# Fitting a nanobody to an acidic sheet

How does a binder grip a surface that water already suits so well? This site on the target, ADP-ribose pyrophosphatase from Aquificales (possibly a single domain of it), mixes acidic side chains with histidines, small hydrophobic patches and exposed strand backbone. Covering polar groups strips away their water, a cost that new contacts must repay.

The target sequence: MGNTIKLEKDKWESYFNEWDKKYREGAFGEKEVQIEIVDKELGDQVETFWQPLIGLSYDPKDNDFEVVAEKHDHIIHNPVEVYVEEGENGDLLAIEVVQETGMKHIVLFRNK

The starting nanobody: QLQLVESGGGLVQAGGSLRLSCTASGFSHPHGWFRQGPGKEREFVASITKRGGYTYYADSVKGRFTISRDNAKNTLYLQMNSLKSEDTAVYYCATTHDDSFDRYNPEYYGYWGKGTRVTVSS

The two are predicted to dock like this:
């Protein structure tokens, strides 16, 4: 079971850029990503089913969180809260991104 | 309102080079180039992720074309080298507001420029 952390906004860019760099260097092996959207009225819905993860980033200028998968780009606009669930050795198990609208995006990771 | 304007097309001999530009007015950055040859469907050429960390190319242009972006100018570029007659097409830049999209599939892009024509003569 991982450790869940709320990231302060001034840390989002550095946290995800550093994690992405380590991932590209092979620190966490190969990962797949699945993205679910949680709407207060509609509940959980799978937006992107498991695909190889290419990378992820946060752009403070446009206020966008981006998850890049093998064939799909997933862009989360206007995040206001970000939580991460870390595994051992700095690995990522999940990211929860809450948008300005209240909609939540759950980014899940698994090793393959 | 988001508007995308391509420029830089023209007539060029095979083996030559052109640089296409796409300038966005509005809040979004363009991140895909597509092309449509005579009598053909629009096809993927190149894509760059929104932050510019990753680039993707159609096999037919890999090694000859380079996509890049200048965020300060809100401009997407396509450097086309070693042009061939098969590269003759109208070139379009594109973007989307969708949360998730297949970068290779033009149906996922909701916003398109009017295109710039590239003609490669033999």

All structures and shifts in binding are computed predictions, and none has been checked by experiment. Numbering is sequential along each chain and follows no antibody scheme.

The binder's CDR2 region lies over the target's I54 to V68, while its CDR3 loop pairs backbone with the target's K71 to I75. Each trial makes one replacement in the parent, the best design so far.

## CDR3 and its base

What does F101Y do, given that the phenylalanine rests against target D73 and pairs with its backbone? The variant is superior by the score and becomes the parent. Tyrosine keeps both contacts and adds a hydrogen bond to D73, which may outweigh the loss of one between binder S100 and target T48.

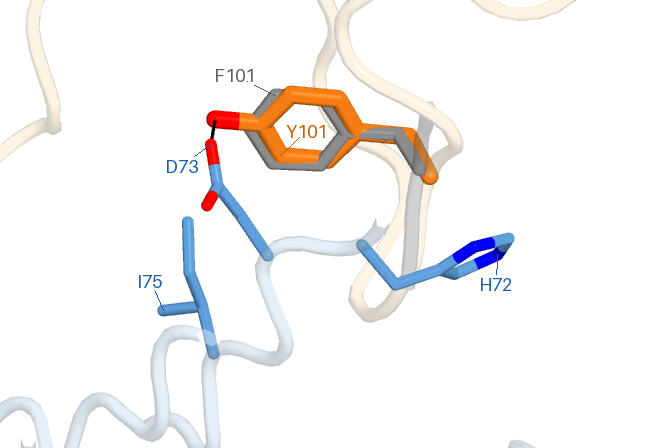
F101Y beside target H72, D73 and I75, with the old side chain gray, the new one orange and target residues blue. These views use one predicted model apiece and draw its polar contacts as dashes; the description keeps to bonds found in a majority of the models.

Can T96P matter, when this threonine at the base of CDR3 has no lasting contact with the target? It is superior by the score and is carried forward. Proline has no lasting contact either, so contacts do not explain the gain. Its ring may steady the loop in a useful shape.

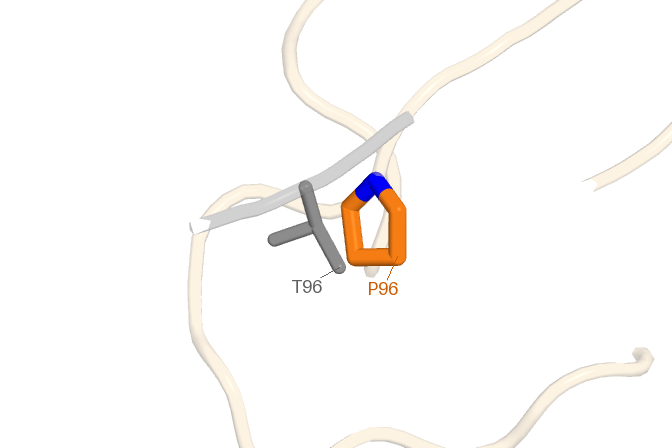
T96P, with no target residue near enough to draw.

## Around the target's V68 to H77

What comes of Y56L, where the CDR2 tyrosine only grazes target I54 and V68? The score is about level, and the parent stays. Leucine brushes target E70, while contacts elsewhere are both gained and lost. The ring appears dispensable in this parent.

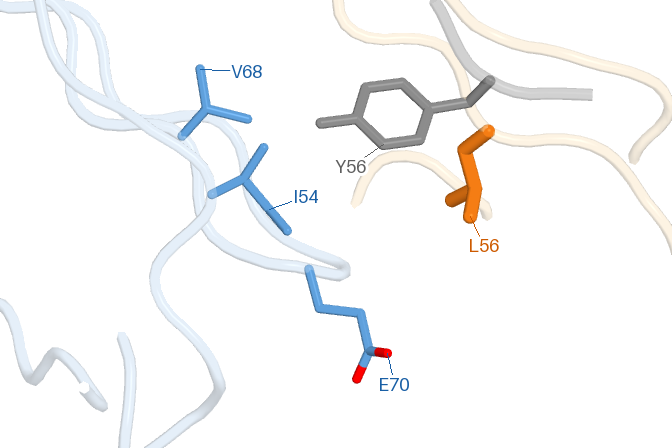
Y56L near target I54, V68 and E70.

Binder D99 pairs backbone with target I75, lies against I75 and H77, and hydrogen-bonds to H77. How does D99L compare? It roughly ties with the parent and is set aside. Leucine loses H77 but keeps both I75 contacts, suggesting that the backbone matters more here than the charge.

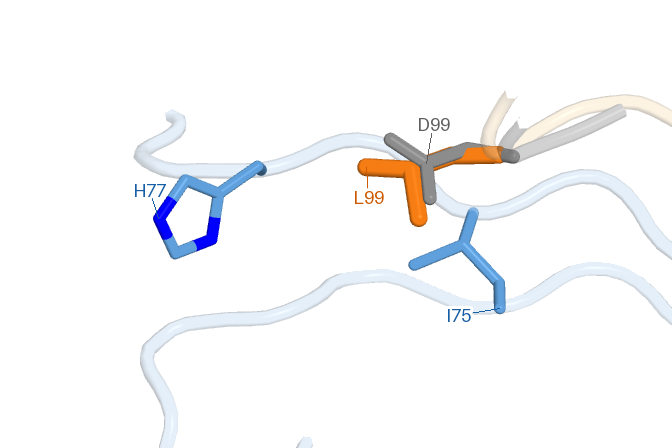
D99L beside target I75 and H77.

Binder R103 lies along target K71, bonds to the backbone of A69, E70 and K71, and forms a salt bridge with D73. What follows from R103F? The result is inferior by the score. Phenylalanine covers target E70, K71 and H72 and keeps the K71 backbone pairing, but this apparently cannot repay the lost salt bridge and side-chain hydrogen bonds.

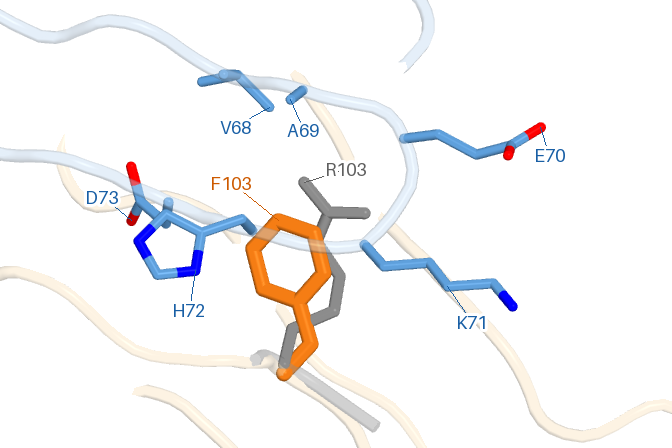
R103F along the target stretch from V68 to D73.

## CDR2 beside the target's D59

Binder R51 leans on target D59, forms a salt bridge with it, and bonds through its backbone to target E66. Which way does R51S go? It is superior by the score and joins the parent. Serine hydrogen-bonds to E66, and binder R103 gains a bond to the backbone of target H72. A short hydroxyl may be cheaper to hold in place than a long, flexible arginine.

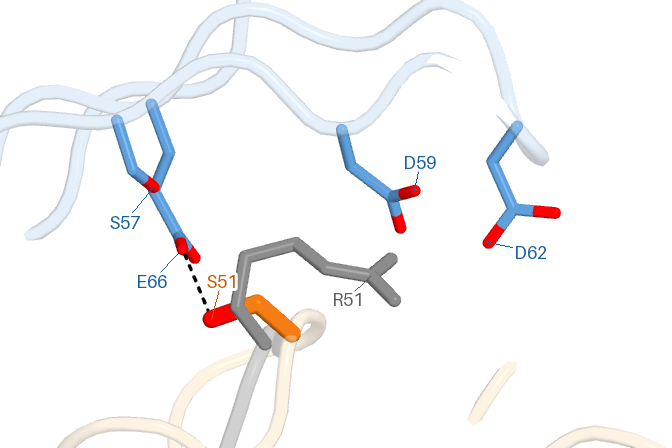
R51S among target S57, D59, D62 and E66.

## CDR3 along the histidine-rich strand

What happens with S100Y, where the serine sits against target H74 and hydrogen-bonds to both H72 and H74? The variant is far inferior by the score. Tyrosine spreads over target E47, T48, H72 and H74, but the H74 hydrogen bond goes, as does the bond from binder Y101's backbone to H72. The bulk probably shifts the loop.

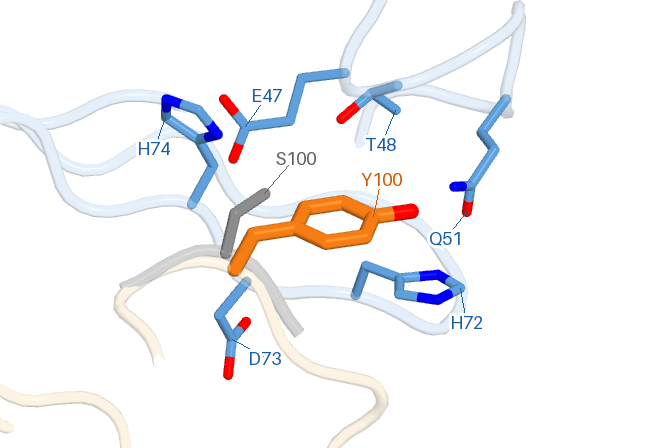
S100Y among target E47, T48, H72 and H74.

Does D99N change anything, given the aspartate's contacts with target I75 and H77? The score hardly moves, so D99 stays. Asparagine retains the I75 contacts and the H77 hydrogen bond. Like leucine, it suggests that this position needs no negative charge.

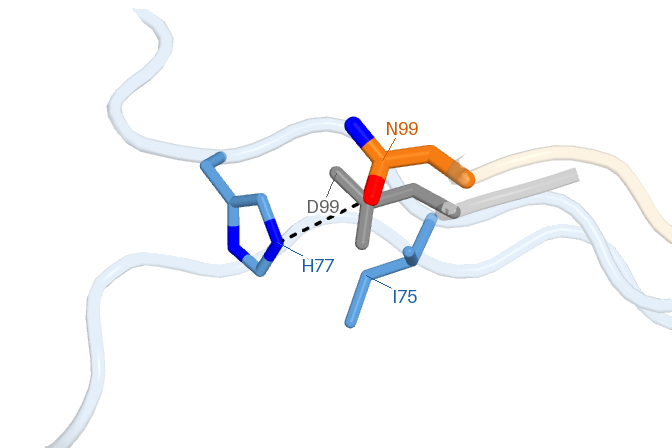
D99N next to target I75 and H77.

And R103E, which reverses the charge of the residue that bridges to target D73 and bonds to the backbone from A69 to H72? By the score it is far inferior. Glutamate keeps only the backbone pairing with K71 and brings its negative charge close to D73, probably adding repulsion to the cost of the lost bonds.

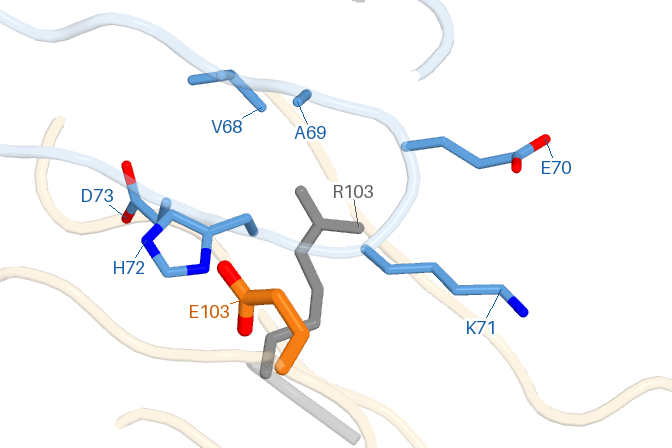
R103E facing the target from V68 through D73.

Binder Y101 touches target D73, hydrogen-bonds to it, and makes backbone bonds with H72 and D73. What does going back with Y101F do? The two are about equal by the score, and tyrosine stays. The extra D73 bond disappears, while binder N71 gains one to target D62. The hydroxyl's earlier advantage therefore seems to depend on the rest of the design.

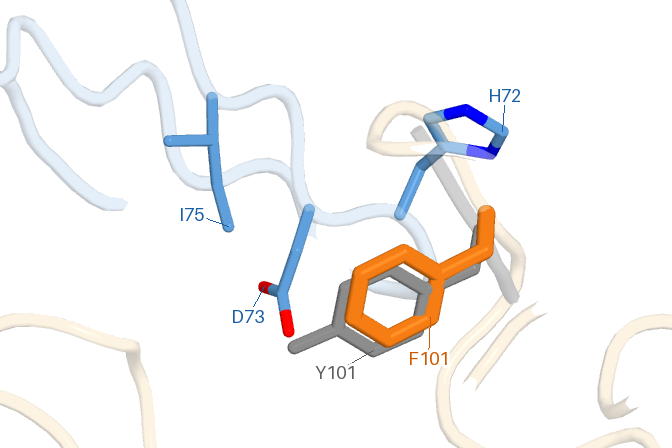
Y101F alongside target H72, D73 and I75.

How does Y101W fare, putting a larger ring where tyrosine meets target H72 and D73? It is superior by the score and becomes the parent. Tryptophan gives up the hydroxyl's bond, keeps the backbone bonds and reaches across both D73 and I75, while binder R103 also settles against D73. Covering the hydrophobic I75 is a likely source of the gain.

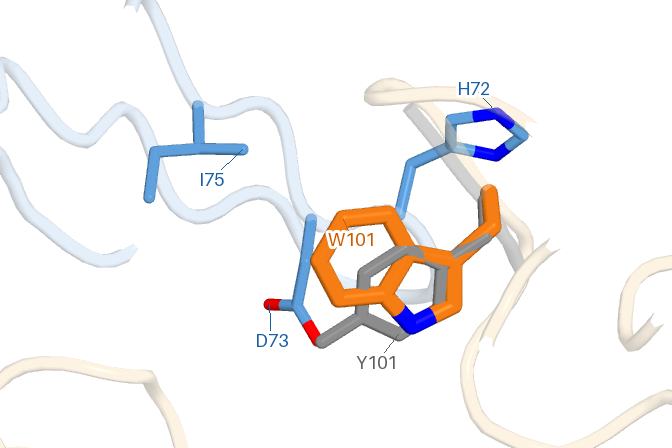
Y101W with target H72, D73 and I75.

What does R103P do in place of the arginine that engages the target from A69 to D73? It is far inferior by the score. Proline touches target K71 and H72 but makes none of arginine's polar bonds, and binder W101 loses its backbone bond to H72. With no amide hydrogen and a restricted backbone, proline probably disrupts the pairing.

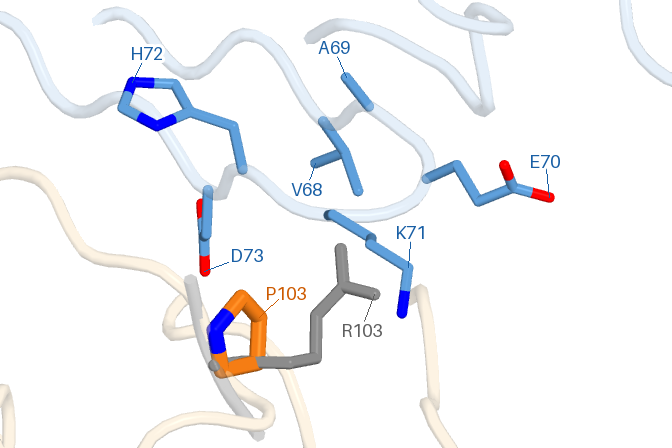
R103P beside the target segment V68 to D73.

Binder D102 only skims target K71 and H72. What is the effect of D102R? The design is far inferior by the score. Arginine makes faint contact with those two and target Q51, and binder R103 loses its bond to the H72 backbone. These small changes hardly explain the drop, although a positive charge beside R103 and target K71 may unsettle the loop.

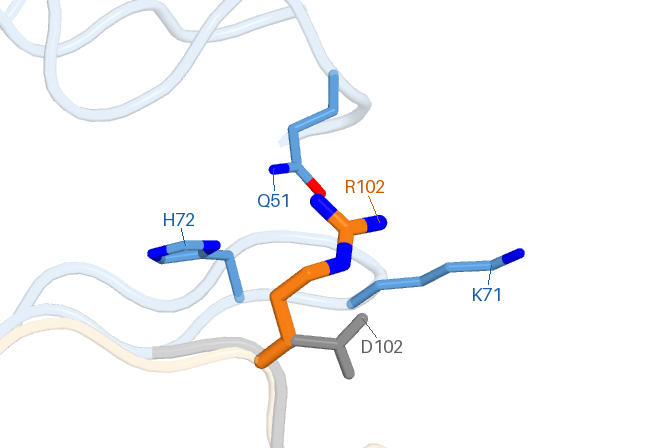
D102R near target Q51, K71 and H72.

With tryptophan next door, binder S100 now hydrogen-bonds to target T48 and H74 and rests on H74. How does S100Y do in this setting? It is inferior by the score. Tyrosine contacts target E47 and H74 but forms neither bond, and binder W101 loses its backbone bond to target H72. That repeated loss points to a ring too bulky for this spot.

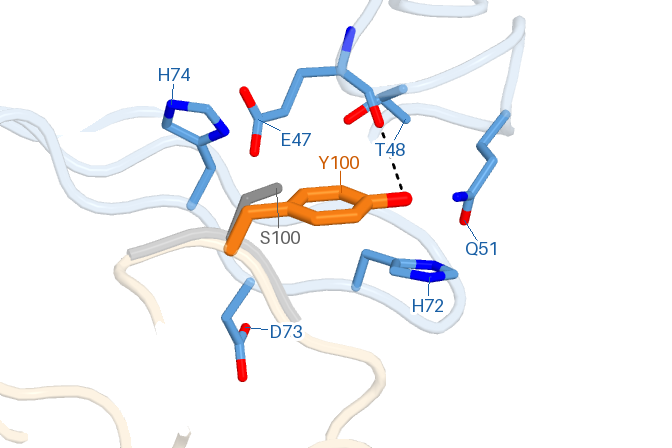
S100Y with target E47, T48, H72 and H74 around it.

## Across both binding loops

Binder K50 forms salt bridges with target D62 and D64, bonds through its backbone to E66 and touches I75. Where does K50R rank? It is inferior by the score. Arginine makes all the same contacts, so they offer no explanation. Its broad, flat tip may simply fit less comfortably than lysine's compact one.

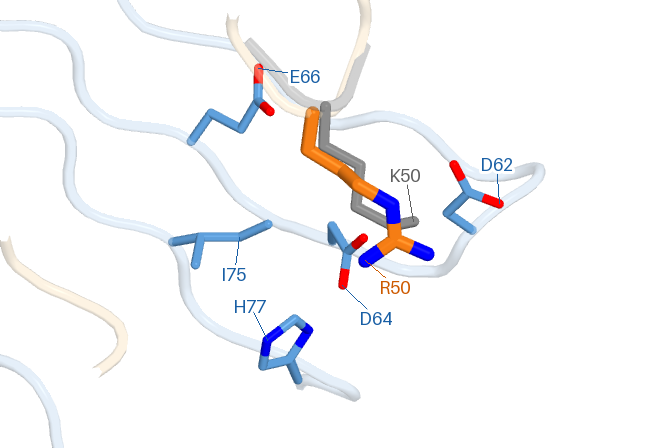
K50R among target D62, D64, E66 and I75.

What results from W101G, which removes the ring lying over target D73 and I75? By the score, the variant is far inferior. Glycine preserves the backbone bonds to target H72 and D73, so these alone seem insufficient. Lost packing and a floppier loop are both plausible causes.

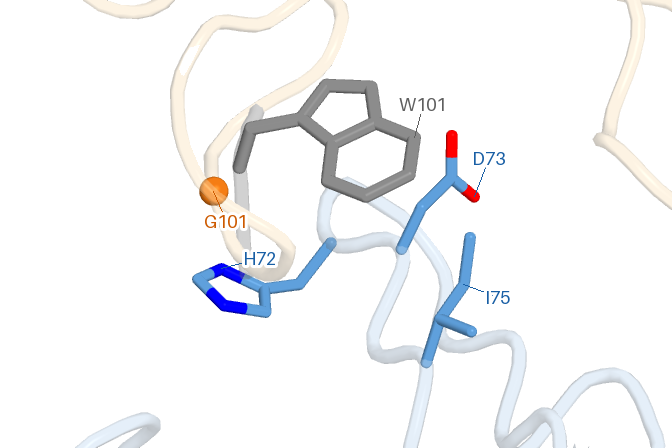
W101G next to target H72, D73 and I75.

How about Y104D, where the tyrosine leans on target K71? The score is essentially unchanged, and the parent is kept. Aspartate has no steady partner on the target, while binder D102 gains a hydrogen bond to target H72. The ring's contact seems minor or easily offset.

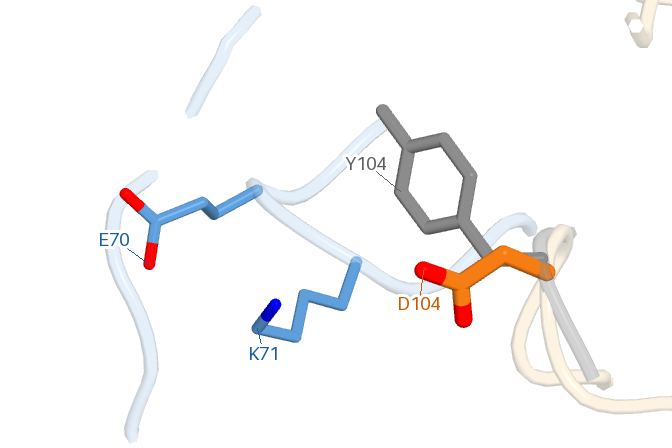
Y104D near target E70 and K71.

Binder T49 lightly brushes target E66, V68 and D73. What does T49K bring to this acidic neighborhood? It is far inferior by the score. Lysine presses against E66 and V68, but binder K50 and S51 lose their backbone bonds to E66, and K50 leaves target I75. The longer side chain probably pushes CDR2 out of position.

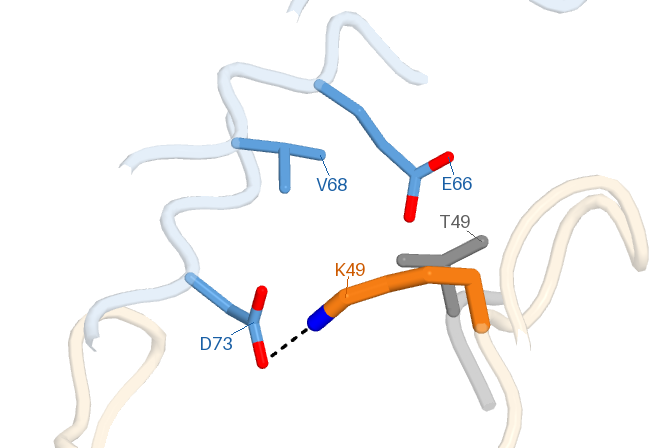
T49K among target E66, V68 and D73.

Where does W101L land, with a branched hydrocarbon replacing the ring over target D73 and I75? It is far inferior by the score. The modelled complex is too uncertain for its contacts to be read, so the cause stays open, though hydrophobicity alone seems not to be enough.

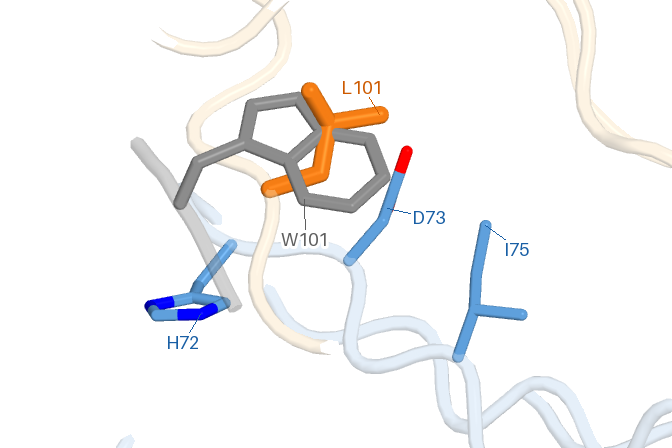
W101L with target H72, D73 and I75.

## The interface as a whole

The best design of the series carries R51S+T96P+F101W. It is far superior to the start by the score, and its interface is predicted with confidence.

Its sequence: QLQLVESGGGLVQAGGSLRLSCTASGFSHPHGWFRQGPGKEREFVASITKSGGYTYYADSVKGRFTISRDNAKNTLYLQMNSLKSEDTAVYYCATPHDDSWDRYNPEYYGYWGKGTRVTVSS

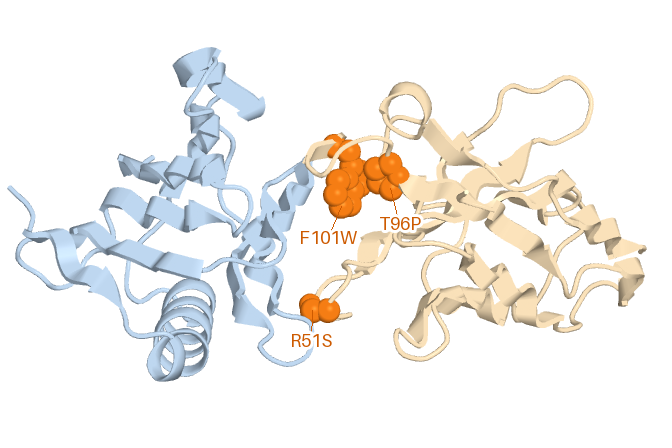
The final complex, with the target pale blue, the binder pale orange and the side chains of R51S+T96P+F101W as orange spheres.

What, then, does this target want? The predictions favor a CDR3 whose backbone pairs with the target at binder positions 99, 101 and 103, with proline at 96 behind it. Position 101 does best with an aromatic ring, especially a tryptophan reaching target I75. Position 103 favors arginine, which engages target D73 and the neighboring backbone at once. In CDR2, they favor lysine at 50 against target D62 and D64, and serine at 51 bonded to target E66. Binder Y54 also contacts target D20, I54, G55 and V68, but no trial tests it.

Binder positions 56, 99 and 104 tolerate the replacements tried. The predictions disfavor tyrosine in place of the small serine at 100, glycine or leucine at 101, and every tested departure from arginine at 103. They also disfavor lysine at 49 and arginine at 102: even on an acidic target, positive charge seems to help predicted binding only where its shape fits.